# An antibody Fv against a mycobacterial thioesterase domain

Let us begin with the surface that the binder covered. On this thioesterase domain-containing protein from Mycobacterium, it took in the end of a helix, the strands beside it and several surrounding loops, with hydrophobic side chains set among lysines and arginines.

The target sequence: MNTALPPQLSALNARFETGSRLDKFLKVSFSPGPERFTAFMALSGGSVAEMLDQTATHCGTLVTGKGLPTLTMTVNYLRAGTGSSFIATTRMLSLTRTSALLRAELADEQGRAIASASVAANLRDITRYL

The starting Fv: VH: QVQLVQSGAEVKKPGASVKVSCKGSGYNFTDNTMHWVRQAPGQRLEWIGEIDILYRALRYNQKFKGRVTLTVDISASTAYMELSSLRSEDTAVYYCARAHILSRIIDIWGQGTLVTVSS VL: DVVMTQSPLSLPVTPGEPASISCRSSQSFVDDYDDNLLNWYLQKPGQSPQLLIYGVSKRASGVPDRFSGSGSGTDFTLKISRVEAEDVGVYYCMQDTLEQNTFGQGTKVEIK

Here is the predicted structure of the unmutated complex.
């Protein structure tokens, strides 16, 4: 069976929408199951962080061909994530031989900002998706 | 064993379209990009474009922009190149070739597909 | 537009002798790591191309030691230290310009 998505993205019902290696960005949509929502019918903070982290690290892999283990991530939670689908976009801000800095943003289906993150990551060779 | 196996030769009239398939085996299809390169008789290799299999990121040679469409069917481990509005100068052997996402190096090539455009 | 120029375009060689192929690009290209993405391919008669050298100077798996690549900036060279009969074919350089890939004209190597 061909693997269409990495397991972490598959668990979030993700889809790669568009990206550019040259322009160093990636856009991913998510339609997570009900287990990702709190009793208040909003995305859990952990699920928001995972969407941002996964989109950022895959943007780095698209751009560099390398794995991007996250070193630090700062998340600003701006709005409750309500609704059924969400869009994350990531842009690479800085790149060296060993590290990357990325900015990721999550929005709802009306385009309203839910959260943003600054992601610092190391670069290293990845074996499973290489 | 890494292999790329392409669809068979095609004969087309000017103005038609052609869709060449390229099935990969022996490697993780989504860890790669698929490139397309053609070679007209007696001419140099000419890069057409590439598609990143997982992320669907695309690059095209500007010469072909608007006439070429690159797609993939991940479940079938197959990439496709469609070239429209064919002209006699599009007569060539069309190759698919993979590049590993880490290295970005085109390293394995298909056997080629001859596309002949004539009246 | 980026132009890749190879010389010579035809290279008759005597077996056992060295051969040298030049590839010149109209402008210099490096990736985000300041590495040049210049590769060399061999297309033997009746075959698909095969990778010989990548990243200017690195030999692909299974490529004999007699093949070496060098260069920087806009000027690159492929050398064969001792040509063998199996080395005949057309040699192409290819430059990744980040926006697209561009091949040189090819150098046909054949035995005298």
């Amino acid at each position: 069976m061909n693997t269409a998505l990495p397991p972490q993205l598959s668990a979030l019902n993700a889809r790669f929408e568009t990206g550019s290696r040259l322009d160093k960005f990636l856009k991913v949509s998510f339609s997570p199951g009900p287990e990702r929502f709190t009793a208040f019918m909003a995305l859990s903070g952990g699920s928001v962080a995972e969407m941002l982290d996964q989109t950022a690290t895959h943007c780095g892999t698209l751009v560099t061909g390398k794995g991007l283990p996250t070193l630090t991530m700062t998340v600003n939670y701006l709005r409750a994530g309500t609704g059924s689908s969400f869009i994350a976009t990531t842009r690479m801000l800085s790149l060296t031989r060993t590290s990357a800095l990325l900015r990721a943003e999550l929005a709802d289906e009306q385009g309203r900002a839910i959260a943003s993150a600054s992601v610092a990551a190391n670069l290293r060779d990845i074996t499973r998706y290489l | 064993q890494v292999q790329l196996v392409q669809s068979g030769a095609e004969v087309k009239k000017p103005g038609a379209s052609v869709k060449v398939s390229c099935k990969g085996s022996g490697y993780n299809f989504t860890d790669n990009t698929m490139h397309w390169v053609r070679q007209a008789p007696g001419q140099r290799l000419e890069w057409i474009g590439e598609i990143d299999i997982l992320y669907r990121a695309l690059r095209y040679n500007q010469k072909f922009k608007g006439r070429v469409t690159l797609t993939v069917d991940i479940s079938a481990s197959t990439a496709y190149m469609e070239l429209s509005s064919l002209r006699s100068e599009d007569t060539a052997v069309y190759y698919c070739a993979r590049a590993h996402i880490l290295s970005r190096i085109i390293d394995i090539w298909g056997q080629g597909t001859l596309v002949t455009v004539s009246s | 537009d980026v132009v890749m120029t190879q010389s010579p375009l035809s290279l008759p060689v005597t077996p056992g002798e060295p051969a040298s192929i030049s590839c010149r690009s109209s402008q210099s290209f490096v990736d985000d790591y300041d590495d040049n993405l210049l590769n060399w391919y061999l297309q033997k008669p009746g075959q698909s191309p095969q990778l010989l050298i990548y990243g200017v100077s690195k030999r692909a798996s299974g490529v004999p030691d007699r093949f070496s690549g060098s260069g920087s900036g806009t000027d690159f060279t492929l050398k064969i230290s001792r040509v063998e009969a199996e080395d005949v074919g057309v040699y192409y350089c290819m430059q990744d310009t980040l926006e697209q890939n561009t091949f040189g004209q090819g150098t046909k190597v054949e035995i005298k």

HC and LC mark the binder's heavy- and light-chain residues, and residues without a prefix belong to the target. Numbering is sequential along each chain and follows no antibody scheme. Nothing was measured in a lab: every structure and outcome came from a prediction model. Each variant was made from, and compared with, the best design so far, which we will call the template.

## The helix and its neighbouring strands

The first variant had methionine in place of HC Tyr55 and glutamine in place of LC Asp34. By the model, it was far less likely to bind. The tyrosine had lain against Phe16, Leu26, His58 and Leu62 and hydrogen-bonded to His58, while the aspartate had only grazed Arg97. Losing the ring was thus the likelier cause, though the variant gave no reliable pose to inspect.

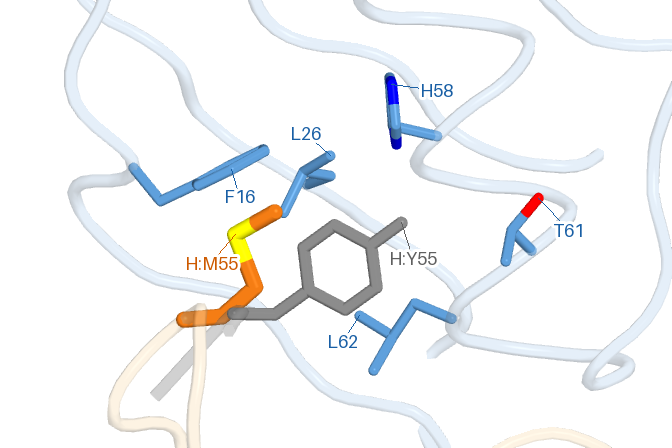
Methionine in place of HC Tyr55, overlaid on the template's pose near Phe16, His58 and Leu62, with the old side chain gray, the new one orange and target residues blue. These views use one predicted model apiece and draw its polar contacts as dashes; the discussion ignores those that don't recur across predictions.

Next came isoleucine in place of HC Thr30 and histidine in place of HC Leu102. The modelled interface improved, and this became the template. Isoleucine rested on Thr3, which threonine had only brushed. Histidine kept leucine's contact with Gly65, hydrogen-bonded to its backbone and reached Ile126. Elsewhere, LC Asp96 gained a salt bridge with Arg21. Either mutation could have been responsible.

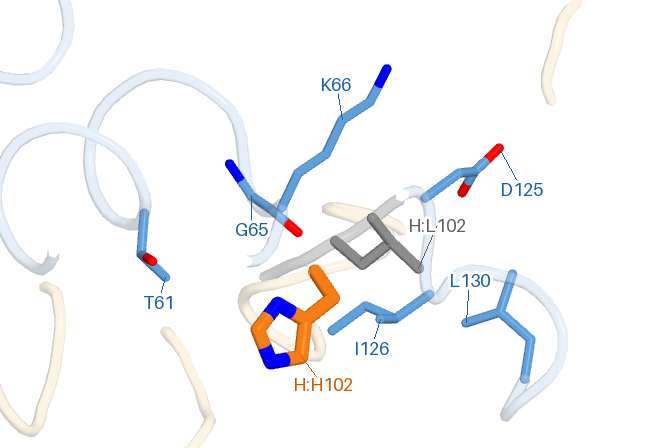
Histidine in place of HC Leu102, beside Gly65, Lys66 and Ile126.

With glycine in place of HC Ser103, the Fv was predicted to bind more tightly, and the mutation was carried forward. Serine had leaned on Leu130, whereas glycine made a backbone hydrogen bond with Gly65, and HC His102 gained another with Arg128. Glycine's flexibility probably let the main chains pair, outweighing a lost salt bridge between LC Asp32 and Lys24.

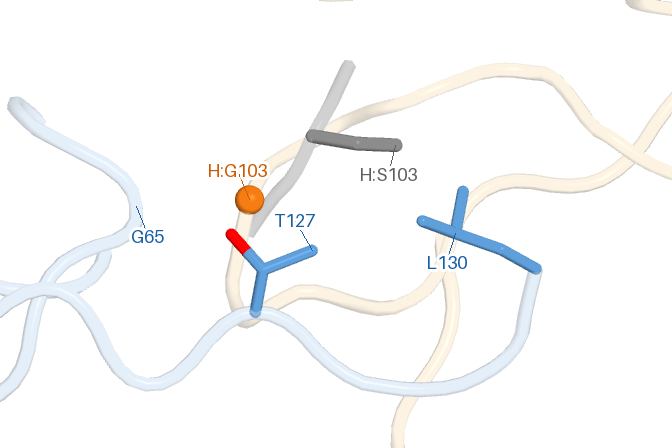
Glycine in place of HC Ser103, with Gly65, Thr127 and Leu130.

## The loops flanking the helix

Phenylalanine in place of HC His102, with tryptophan in place of LC Leu98, left the prediction about level, so the template stayed. Phenylalanine kept the Arg128 backbone bond and spread onto Thr61 and Lys66, while tryptophan settled against Leu22. The extra contact brought no evident benefit.

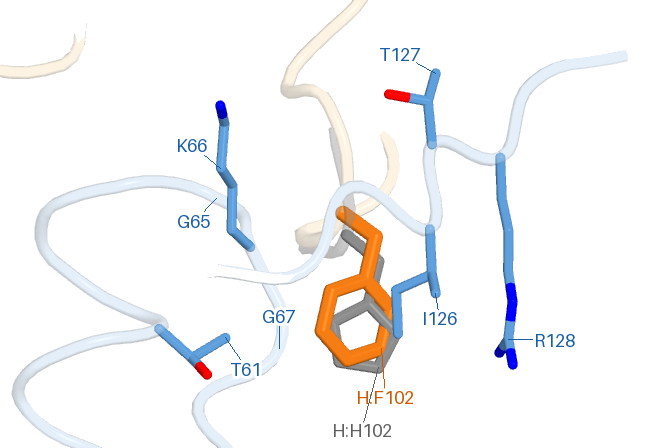
Phenylalanine in place of HC His102, among Thr61, Lys66, Ile126 and Arg128.

Asparagine in place of HC Asp52 was then paired with glutamate in place of LC Asp31. Predicted binding hardly moved, and neither was kept. Both sites were marginal: asparagine skimmed Leu62 as aspartate had, and glutamate gave up only a faint touch on Lys24.

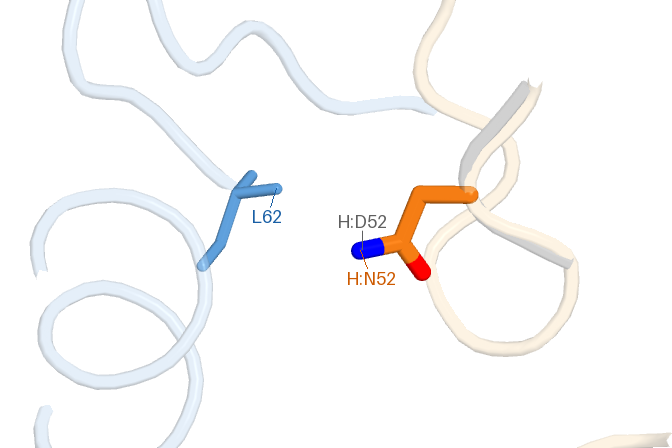
Asparagine in place of HC Asp52, near Leu62.

Another variant put tyrosine in place of HC Ala57 and aspartate in place of HC His102. The modelled interface deteriorated sharply. Tyrosine added contacts with Ser20 and Arg21, but aspartate let go of Ile126, and the backbone bonds to Arg128 and Gly65 both disappeared. A short, charged side chain may have suited the Ile126 surface poorly, or the bulky tyrosine may have shifted the binder.

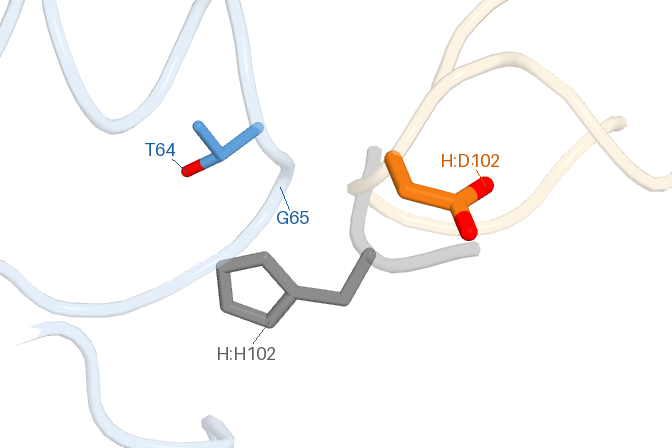
Aspartate in place of HC His102, near Thr64 and Gly65, with the template overlaid on the variant's pose.

## The target's N-terminus and the Phe16 patch

Serine in place of HC Asn28 made no appreciable difference to the prediction and was not retained. Asparagine's contact with Asn2 vanished, suggesting that it had contributed little.

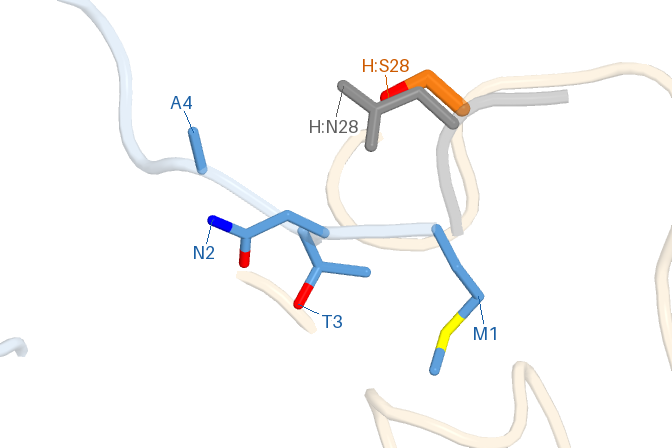
Serine in place of HC Asn28, beside Asn2 and Thr3.

Given leucine in place of HC Asn28 and tryptophan in place of HC Asp107, the Fv was predicted to bind more weakly. Leucine still met Asn2, while tryptophan lay on Tyr129 where aspartate had touched Leu130. Since HC position 28 had tolerated serine, suspicion fell on the large ring, although it was never tested alone.

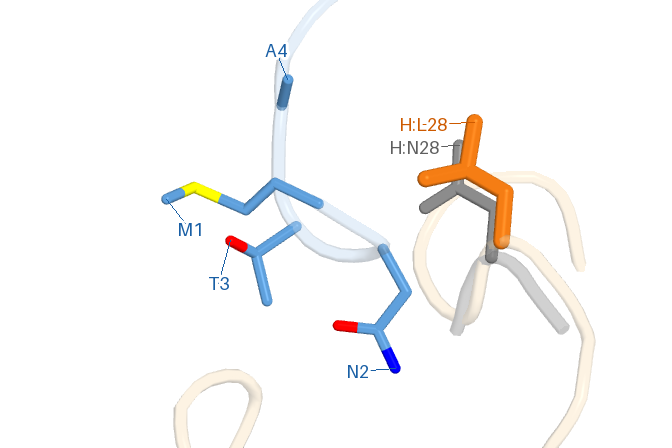
Leucine in place of HC Asn28, beside Asn2 and Thr3.

Then came asparagine in place of HC Tyr55 and lysine in place of HC Arg56. The model made binding far less likely and could not place the Fv with confidence. Both original residues had touched Phe16. As arginine to lysine was the milder change, this again pointed to a need for tyrosine's broad ring and hydroxyl.

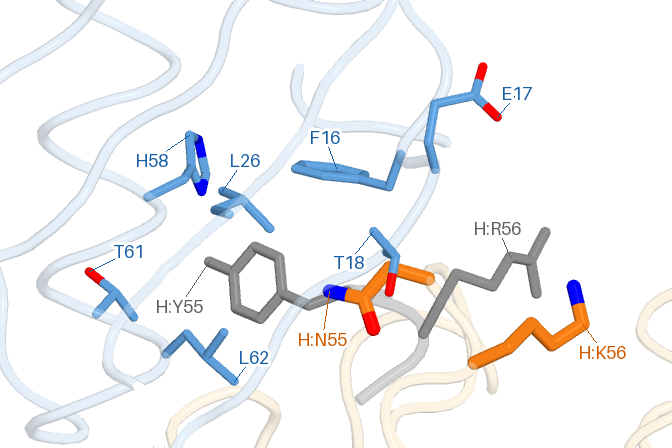
Asparagine in place of HC Tyr55 and lysine in place of HC Arg56, overlaid on the template's pose near Phe16, His58 and Leu62.

Glutamate in place of HC Ile30 weakened predicted binding. Isoleucine's packing against Thr3 gave way to a glancing contact with Ala4, and a new salt bridge between HC Asp52 and Arg21 did not compensate. This spot seemed to prefer a hydrophobic side chain.

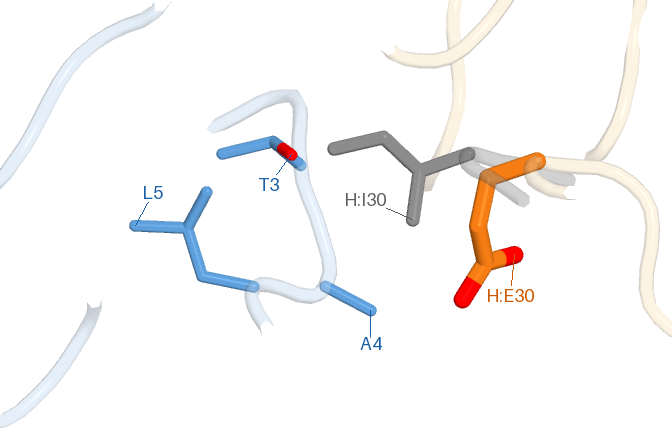
Glutamate in place of HC Ile30, with Thr3, Ala4 and Leu5.

## The two ends of the target chain

The next variant combined asparagine in place of HC Asp52 with leucine in place of HC His102. It was more likely to bind, by the model, and became the template. Asparagine still only skimmed Leu62. Leucine, the starting residue, now nestled against Lys66, Ile126 and Arg128 and kept the Arg128 backbone bond. Perhaps the neighbouring glycine let it reach these nonpolar surfaces, but the asparagine may also have helped.

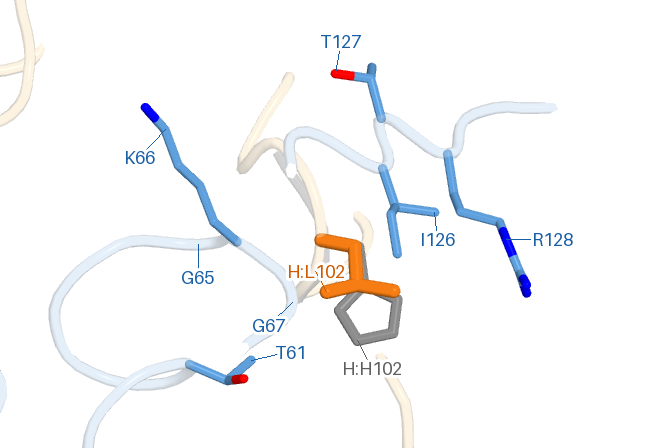
Leucine in place of HC His102, among Lys66, Ile126 and Arg128.

With leucine in place of HC Phe29 and isoleucine in place of HC Leu102, the modelled interface deteriorated greatly. The new leucine lost phenylalanine's hold on Asn2, and the backbone bonds from HC Tyr27 and HC Ile30 to Asn2 went too. Isoleucine retained only Ile126, possibly because branching near the backbone hindered pairing with Arg128. The two effects could not be separated.

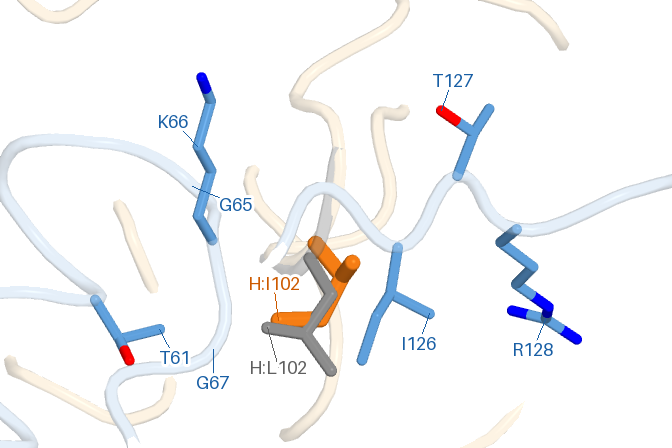
Isoleucine in place of HC Leu102, with Lys66, Ile126 and Arg128.

Alanine in place of HC His100 gave an Fv predicted to bind much more weakly. Histidine had rested against Arg128, whereas alanine made no lasting contact. Three backbone bonds to Asn2 also disappeared, so the histidine may have braced the neighbouring loop as well.

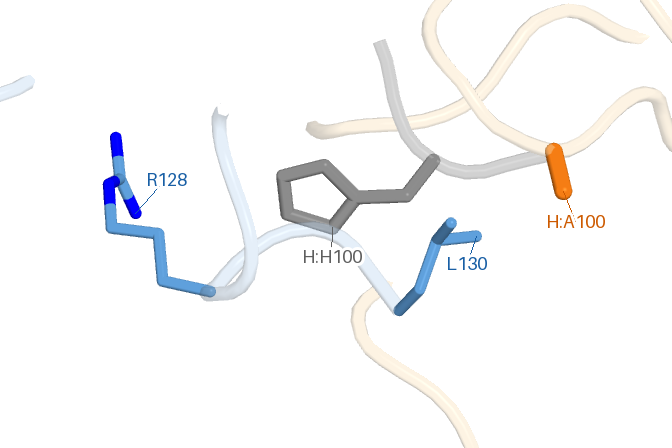
Alanine in place of HC His100, near Arg128 and Leu130.

Serine in place of HC Asn28 was tried again on this template. Predicted binding was essentially unchanged, and the template stood. HC Tyr27 and HC Phe29 lost their bonds to Asn2, but HC Ile30 gained packing there and LC Asp32 formed a backbone bond with Arg97, which may have evened things out.

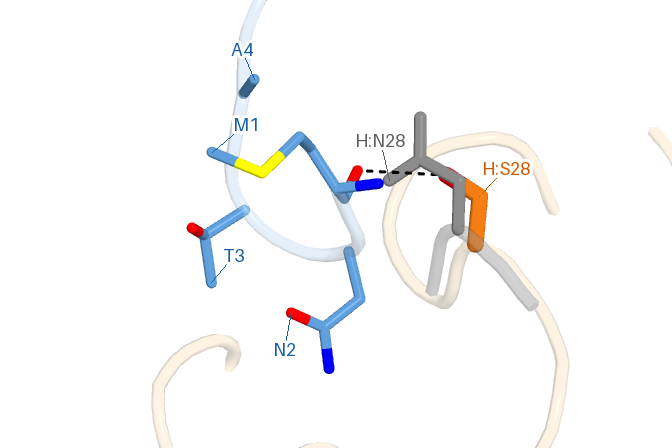
Serine in place of HC Asn28, alongside Met1 to Ala4.

## The whole interface

The best design carried isoleucine in place of HC Thr30, asparagine in place of HC Asp52 and glycine in place of HC Ser103. By the model, it was far more likely to bind than the starting Fv, and its interface was confidently predicted.

Its sequence: VH: QVQLVQSGAEVKKPGASVKVSCKGSGYNFIDNTMHWVRQAPGQRLEWIGEINILYRALRYNQKFKGRVTLTVDISASTAYMELSSLRSEDTAVYYCARAHILGRIIDIWGQGTLVTVSS VL: DVVMTQSPLSLPVTPGEPASISCRSSQSFVDDYDDNLLNWYLQKPGQSPQLLIYGVSKRASGVPDRFSGSGSGTDFTLKISRVEAEDVGVYYCMQDTLEQNTFGQGTKVEIK

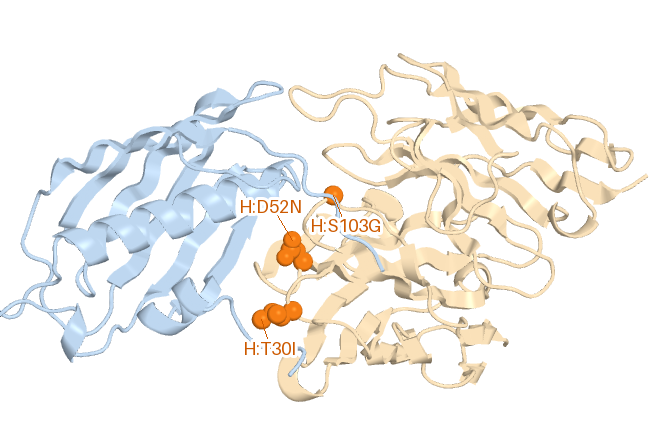
The final complex, with the target pale blue, the binder pale orange and the side chains that differ from the start as orange spheres.

So what did this target want? The predictions favored tyrosine at HC 55, covering the hydrophobic patch and bonding to His58, and histidine at HC 100, against Arg128. They also favored a hydrophobic side chain at HC 30, beside Thr3, and glycine at HC 103, for backbone pairing with Gly65. At HC 102, leucine, histidine and phenylalanine could all pack against Ile126 while keeping the Arg128 backbone bond. HC 28 was forgiving of serine.

They argued against glutamate at HC 30 and alanine at HC 100. On the weaker evidence of paired mutations, they also argued against replacing HC Tyr55 or HC Phe29, and against aspartate or isoleucine at HC 102, tyrosine at HC 57 and tryptophan at HC 107.